The target, a bacterial Major exported protein, poses a mixed chemical problem. The site offers a helix bearing both nonpolar and charged side chains, a strand with backbone groups available for hydrogen bonding, and a largely polar loop. A 63-residue minibinder has to meet all three. The structures and binding changes described here are predictions from computation, not measurements.

Target sequence: MAGYMKFDGIDGECKDDKHKSWIDVLSFSQAVHQPGGGATGTARRRGDVILDDISVAKLLDKSSPKIAEAVCKGRVFPKVEIELTASYTDAGRVTYYRYELKNVLVTSYAISGATQSEDVPTEDFSLNFEEIKVTYTENDNAGKKKGNIEYSWKVEEGTT

Starting binder: GIRIFFKDAKTGRELAVIDIEAEDLPGNFREALRDVDRIPNPRQRRYMREFVEDLFDALKASQ

Backbone model:
């Protein structure tokens, strides 16, 4: 499984044929919760559901200073894309999850290293967004597409 | 903000933390470089110094 990310105007170092110059992603996560840390018994209200910022982890590469610059300037990206792929013998690398985030702000950036390591530093950053569209592509065991399931959410409106 | 931190690999203890706010640049840039230059691991110091220099160059180019 491999993850790729694209910011408009920021090139990464990805060499994948379908994601050239994208940013290789080690992991990302999103949380959905209600105020009160998941406590039971809370009545649901309009706007109660919170989509947390997406957290992204990657290795330092040529995109890193430009992502950090975006934090410093408060740059808003009209669109940020994240794709997860799986490999199939006959079909090759096939996307099965696609995230499209709209009006994205990079809200934090951290980079870290360790004293006895010669490894490239890791970095973590957070993406705040106004809209998210998630497309899951179901594939059979040979990697042939069976269909799509889409979900979208607008943070201010709480609807699709 | 931007945070650079550096850890002891054996203990996990944070050895250096450098916070950069856009409103404090370029004054913070020189201070950040001085703090980066105190990182004891030469390989990690080079990575962090290059990152800070590239960030500053990007911020300058957009002005």
């Amino acid at each position: 499984m491999a993850g790729y990310m694209k910011f408009d105007g920021i090139d990464g170092e990805c060499k994948d044929d379908k994601h050239k110059s994208w940013i290789d992603v080690l992991s990302f996560s999103q949380a959905v919760h209600q105020p009160g840390g998941g406590a039971t018994g809370t009545a649901r209200r309009r706007g109660d559901v919170i989509l947390d910022d997406i957290s992204v982890a990657k290795l330092l590469d040529k995109s890193s200073p430009k992502i950090a610059e975006a934090v410093c300037k408060g740059r808003v990206f009209p669109k940020v894309e994240i794709e997860l792929t799986a490999s199939y013998t006959d079909a090759g690398r096939v996307t099965y999850y696609r995230y499209e985030l709209k009006n994205v702000l990079v809200t934090s950036y951290a980079i870290s290293g360790a004293t006895q390591s010669e490894d490239v530093p890791t970095e973590d950053f957070s993406l705040n967004f106004e809209e998210i569209k998630v497309t899951y592509t179901e594939n059979d065991n040979a990697g042939k597409k069976k269909g799509n399931i889409e979900y979208s959410w607008k943070v201010e409106e709480g609807t699709t | 903000g931007i945070r650079i931190f550096f850890k002891d690999a054996k203990t996990g203890r944070e050895l250096a933390v450098i916070d950069i706010e856009a409103e404090d640049l370029p004054g913070n840039f020189r201070e950040a470089l001085r703090d980066v230059d105190r990182i004891p691991n030469p390989r990690q110091r080079r990575y962090m110094r290059e990152f800070v220099e590239d960030l500053f160059d990007a911020l300058k180019a957009s002005q």

At the start, the binder's first strand pairs with target I111 and G113, and its second helix lies against the target helix and loop. Every mutation is made in the binder, on the best design so far, called the working design.

## Mutant 1

Q: What is the predicted net effect of K10R and A58L on binding?

A: A net gain, and both are carried forward. On the second helix, A58 touches only target E69, whereas L58 also reaches P65 and K66. Loop position 10 grazes target Q116 either way. Leucine's extra nonpolar surface is the likelier cause, though neither mutation is tested alone.

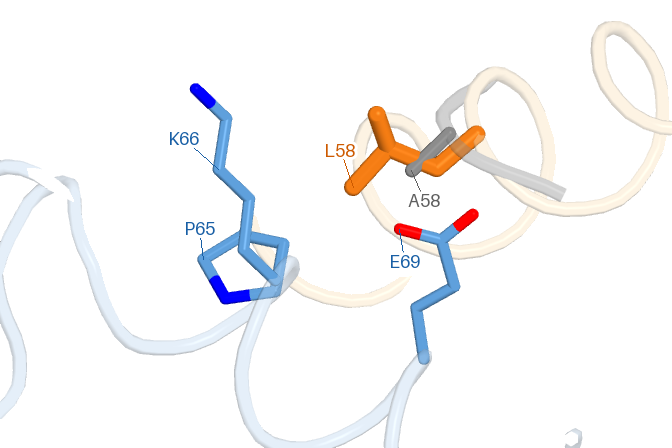
A58L beside target P65, K66 and E69, with the old side chain gray, the new one orange and target residues blue. Here and below, any dashes link polar atoms that lie close in one sampled model; the text follows the consensus of the predictions, so the two can differ.

## Mutant 2

Q: Compared with the working design, do L58E and L59P improve binding?

A: No, predicted binding declines. The two leucines cover target P65, K66, E69, C72 and K73, while neither replacement holds a steady contact. Binder S62 also loses its hydrogen bond to target K73. Glutamate may be repelled by target E69, and proline may disrupt the helix.

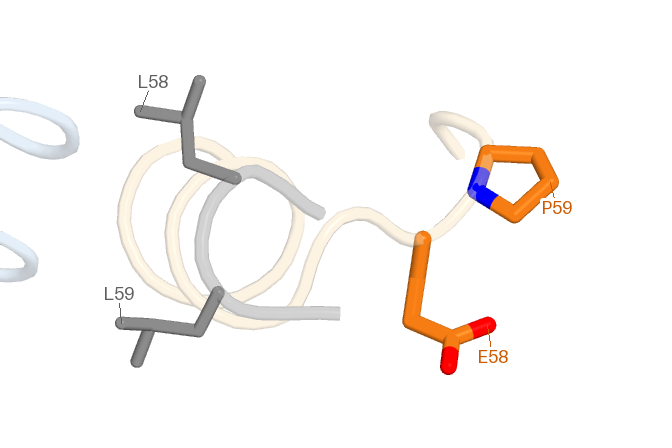
L58E and L59P, with no target residue close enough to be drawn.

## Mutant 3

Q: Do D8G and L59K make a better or a worse binder?

A: A far worse one, by prediction. K59 keeps target E69 but loses leucine's contacts with C72 and K73. Position 8 only brushes target T115 and Q116 before and after, although a flexible glycine could loosen the first strand.

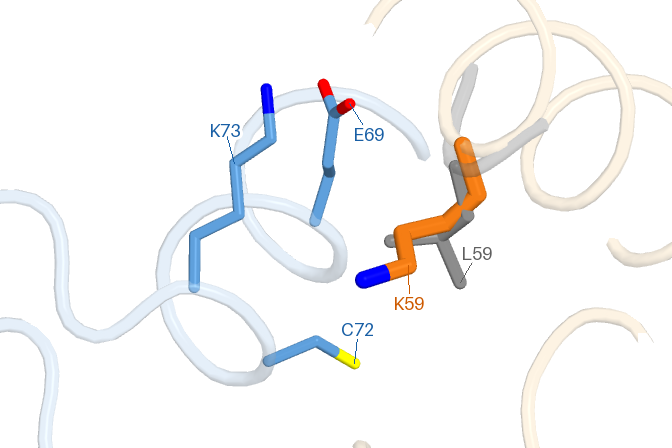
L59K with target E69, C72 and K73.

## Mutant 4

Q: Could I2L and F5W boost binding?

A: No, predicted binding stays about level, and neither is kept. In the first strand, L2 retains target V71 and C72 but gives up A68 and Y109. W5 loses phenylalanine's contacts with target A110 and S112 and its backbone bond to G113. A new hydrogen bond from binder D8 to target T115 may partly compensate.

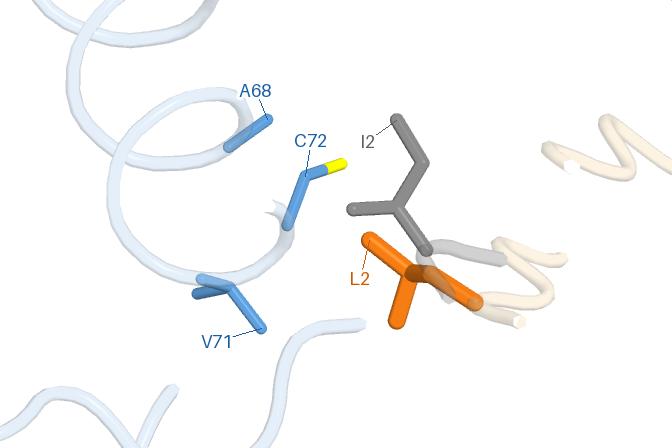
I2L with target A68, V71 and C72.

## Mutant 5

Q: What net effect is expected from I4Q and Q44N?

A: A large loss. I4 skims target I111, while Q4 presses against Y109 and I111, possibly burying a polar amide. On the helix, Q44 hydrogen-bonds to the backbone of target S117 and D119. The shorter asparagine keeps only the D119 bond, though it adds contact with P121. Either mutation could be responsible.

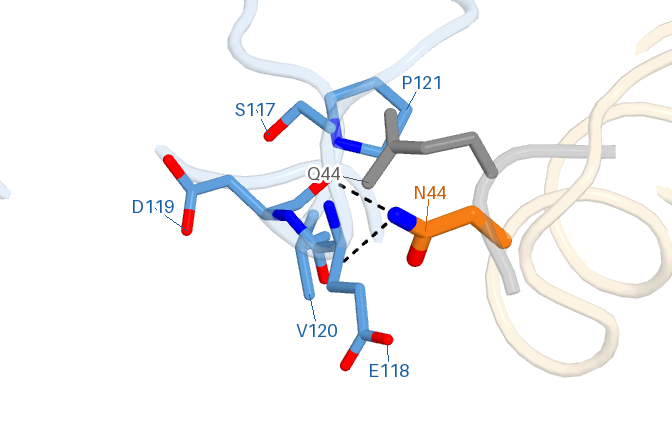
Q44N with target S117, D119 and P121.

## Mutant 6

Q: Is binding improved over the working design by R43F and L59K?

A: No, modelled binding falls. F43, on the helix, still lies against target E118 but cannot form arginine's salt bridge. K59 hardly reaches target E69 and loses C72 and K73. The lost charge pair and lost packing are both plausible costs.

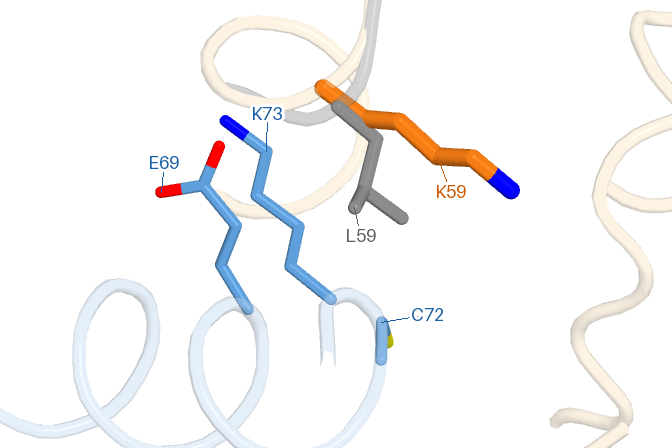
L59K beside target E69, C72 and K73.

## Mutant 7

Q: Does M48K leave the binder better or worse?

A: Much worse, according to the prediction. Methionine reaches from the helix to target I111 and P121, and lysine touches the same pair. The likely problem is charge: these nonpolar neighbours cannot replace the water that an ammonium group sheds.

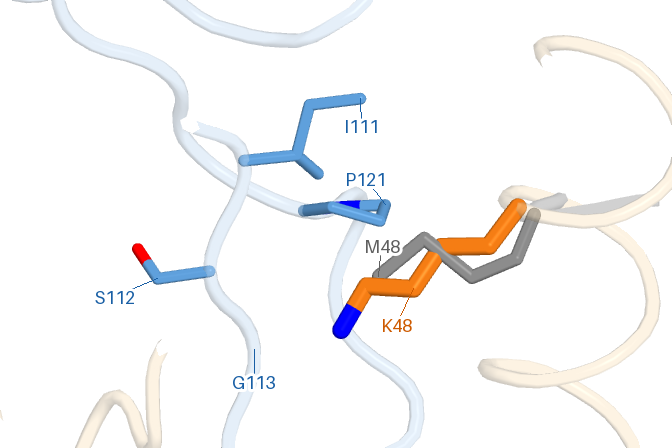
M48K with target I111, S112, G113 and P121.

## Mutant 8

Q: Could I2H strengthen binding?

A: No, it is predicted to weaken it. I2 nestles among target A68, V71, C72 and Y109, whereas histidine makes only glancing contact with V71. The polar imidazole appears to cover this mostly nonpolar patch poorly.

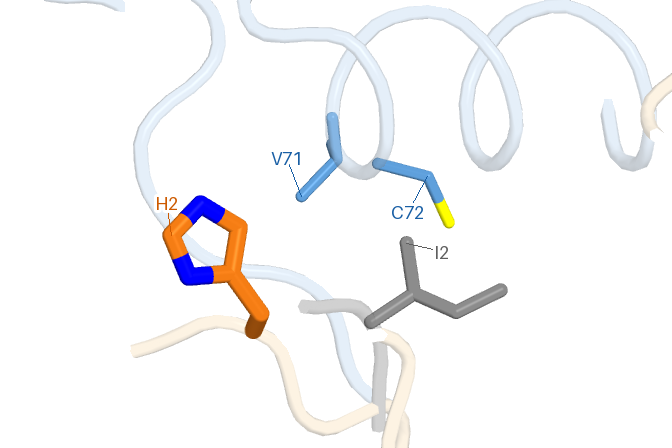
I2H with target V71 and C72.

## Mutant 9

Q: What is the computed net effect of F5L and Q44V?

A: A net loss. L5 keeps the backbone bond to target I111 but loses the one to G113, along with contacts to A110 and S112. Valine has no side-chain group to replace Q44's hydrogen bonds to target S117 and D119. W5 gave up the same contacts in a level mutant, so suspicion leans toward Q44V.

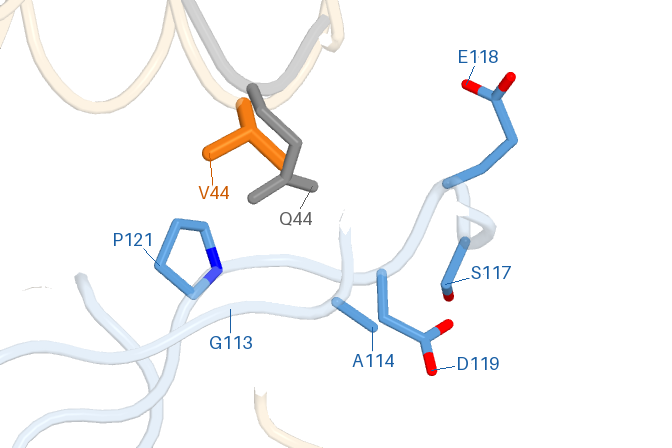
Q44V with target A114, S117, D119 and P121.

## Mutant 10

Q: Do M48H and L55I improve on the working design?

A: No, predicted binding drops sharply. H48 still meets target I111 and P121, but with a rigid, polar ring in place of a flexible, nonpolar chain. I55 keeps target A68 and trades E69 for P65, and its branching suits a helix less well than leucine's. Their effects cannot be separated here.

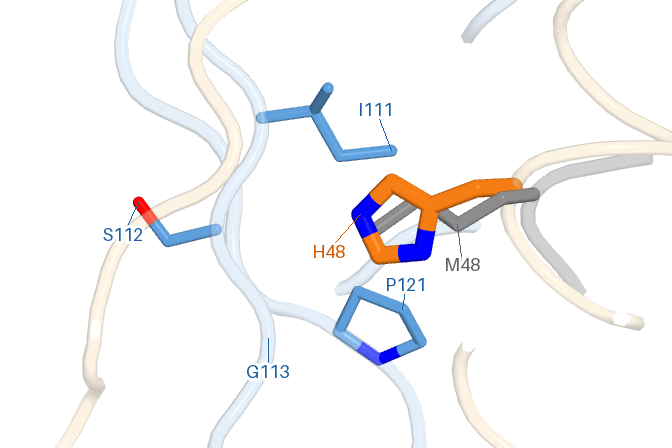
M48H with target I111, S112, G113 and P121.

## Mutant 11

Q: Is the M48D mutant a better or a worse binder?

A: It is predicted to be far worse, and no reliable bound arrangement emerges. A short carboxylate replaces the methionine that rests on target I111 and P121. Taken with lysine and histidine, this suggests that the spot needs a nonpolar side chain.

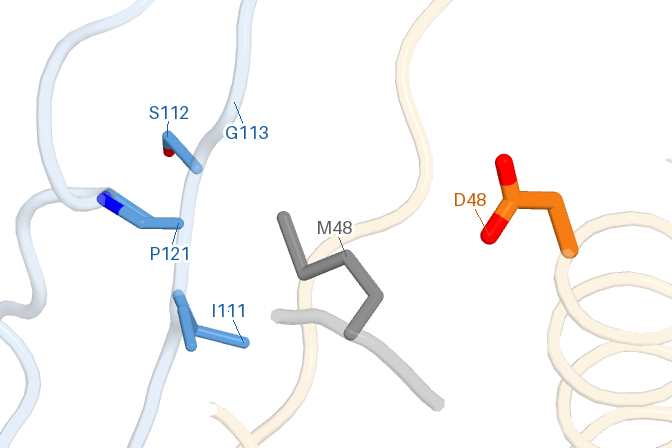
M48D laid onto the working design's pose, with target I111 and P121.

## Mutant 12

Q: Could I2Y raise affinity?

A: Yes, predicted affinity rises, and Y2 joins the working design. Tyrosine keeps target V71 and C72 while losing A68 and Y109. Elsewhere, binder A9 gains target G113 and binder N41 gains T115. The broad ring may cover its patch better, but L2 touched the same pair, so contacts alone do not explain the gain.

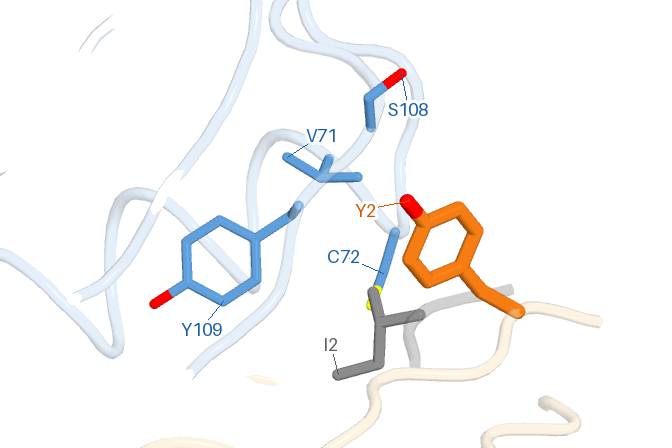
I2Y with target V71, C72, S108 and Y109.

## Mutant 13

Q: What net change is predicted for D8N and I20Y?

A: A large loss. Position 8 still skims target G113 and T115, and position 20, on the second strand, still touches C72. The direct contacts explain little. Binder F6 does lose target G113 and P121, and binder N41 its hydrogen bond to T115, suggesting a wider shift.

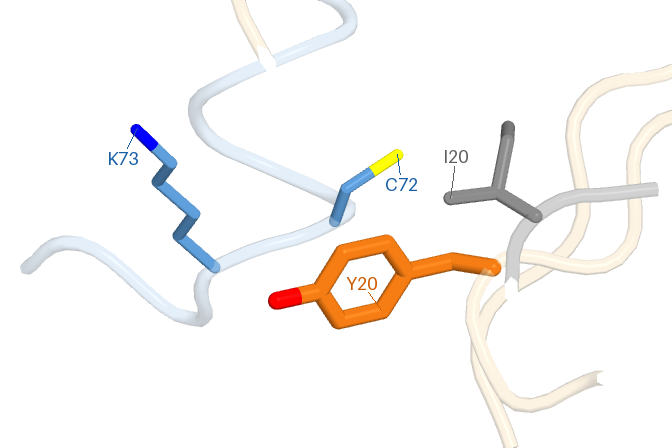
I20Y with target C72 and K73.

## Mutant 14

Q: Relative to the working design, do D8Y and L55E improve binding?

A: No, computed binding is far poorer, and the binder's placement is uncertain. D8 had only light contact with target G113 and T115, while L55 rested on A68 and E69. Glutamate there would put like charges together, though the bulky tyrosine may also contribute.

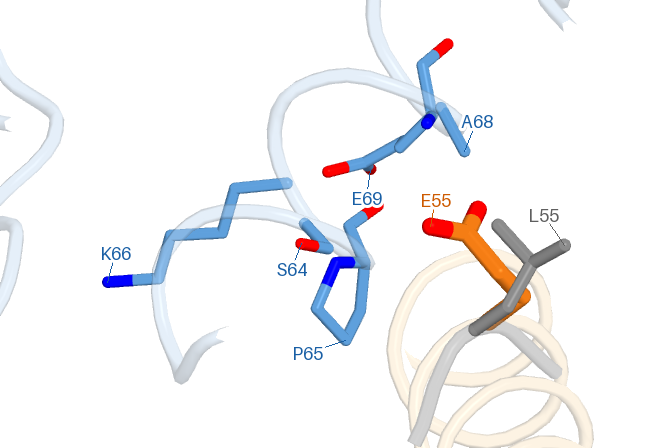
L55E laid onto the working design's pose, with target P65, A68 and E69.

## Mutant 15

Q: Do L15P and F51M give a better or a worse binder?

A: A much worse one in the prediction, with no dependable pose. F51's ring sits among target L60, S64, P65, A68, Y109 and I111, a space methionine may fill poorly. L15 only grazes target T115, but proline could distort the binder's second strand.

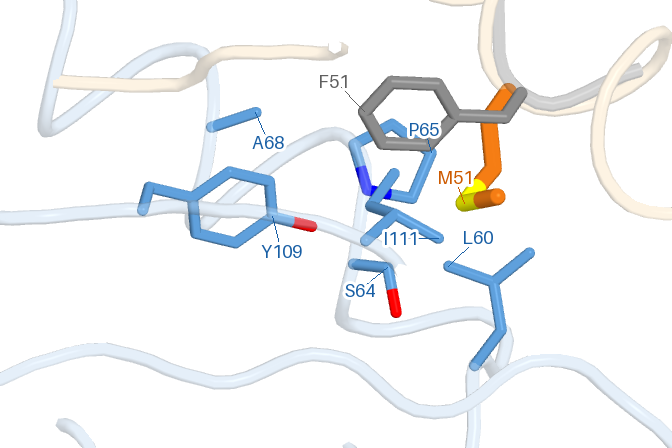
F51M laid onto the working design's pose, with target L60, S64, P65, A68, Y109 and I111.

## Mutant 16

Q: Could K7F boost binding?

A: No, it is expected to reduce it. Position 7 now makes backbone bonds to target I111 and G113, and phenylalanine keeps both while adding contact with A110. The contacts do not account for the decline, but losing the positive charge may matter.

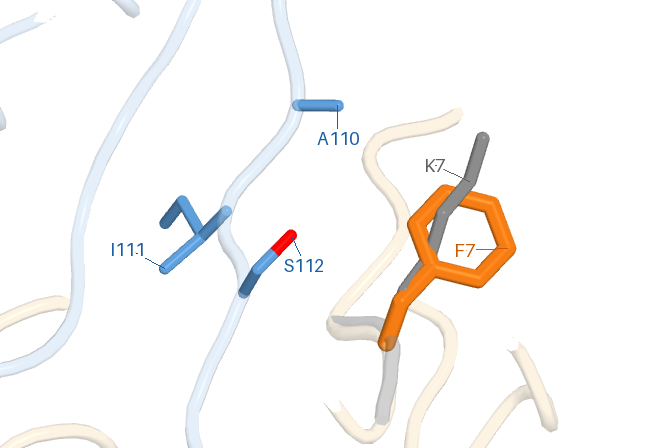
K7F with target A110, I111 and S112.

## Mutant 17

Q: What is the modelled net effect of F6W?

A: A large loss. From the first strand, F6 touches target I111, G113 and P121. Tryptophan keeps the first two but exchanges P121 for T115. The larger ring probably cannot settle into the same nonpolar space.

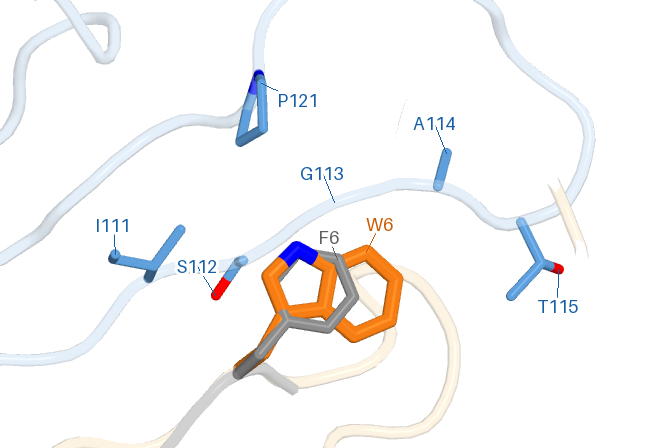
F6W with target I111, G113, T115 and P121.

## Mutant 18

Q: Do F5P and K7R improve binding over the working design?

A: Yes, predicted binding improves, and both are kept. P5 retains the backbone bond to target I111 and adds contact with A110. R7 preserves lysine's charge and its backbone bonds to target I111 and G113, while binder F6 gains S112. Proline may stiffen the strand in a useful shape, but neither mutation can be credited alone.

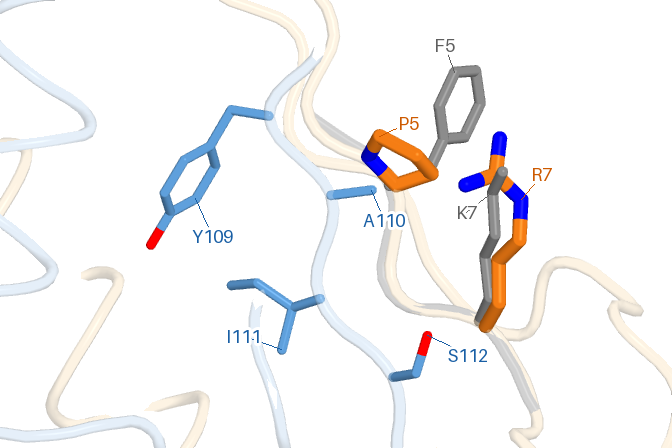
F5P and K7R with target Y109, A110, I111 and S112.

## Mutant 19

Q: Is the binder better or worse with F6M and L55D?

A: Far worse by prediction, with no trustworthy bound structure. Methionine removes the ring lying on target I111, S112, G113 and P121. Aspartate replaces leucine's contact with target A68 and E69 with a charge that E69 could repel. Either may be costly.

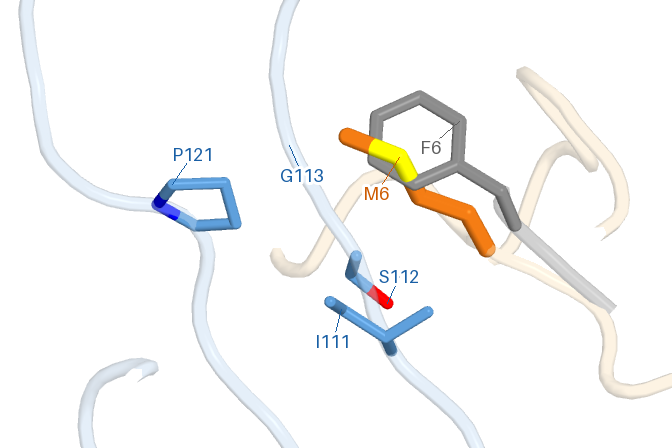
F6M laid onto the working design's pose, with target I111, S112, G113 and P121.

## The resulting design

The best design overall is mutant 18, carrying I2Y, F5P, K7R, K10R and A58L. It is predicted to bind far better than the starting binder, and its interface is modelled with confidence.

Final binder: GYRIPFRDARTGRELAVIDIEAEDLPGNFREALRDVDRIPNPRQRRYMREFVEDLFDLLKASQ

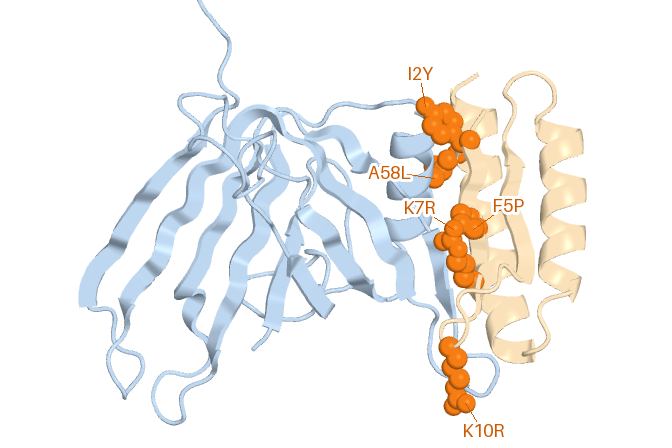
The final complex, with the target pale blue, the binder pale orange and side chains that differ from the start as orange spheres.

The predictions favor a nonpolar core around target I111, supplied by binder I4, F6, M48 and F51. Along the target helix, they favor tyrosine at binder position 2 against V71 and C72, and leucines at 55 and 58 against the stretch from P65 to E69. Keeping L59 also looks prudent, although it makes no steady contact in the final model.

Polar contacts complete the interface. Binder P5, R7 and A9 pair through their backbone with target I111 and G113. Binder D8, N41 and Q44 hydrogen-bond to the target loop, and R43 supplies a positive partner for target E118.

The clearest things to avoid, each predicted to weaken binding on its own, are a charge at binder position 48, tryptophan at 6, histidine at 2 and phenylalanine at 7. Evidence from paired mutations is less certain, but it argues against acids near target E69, shortening Q44, and replacing D8 or F51.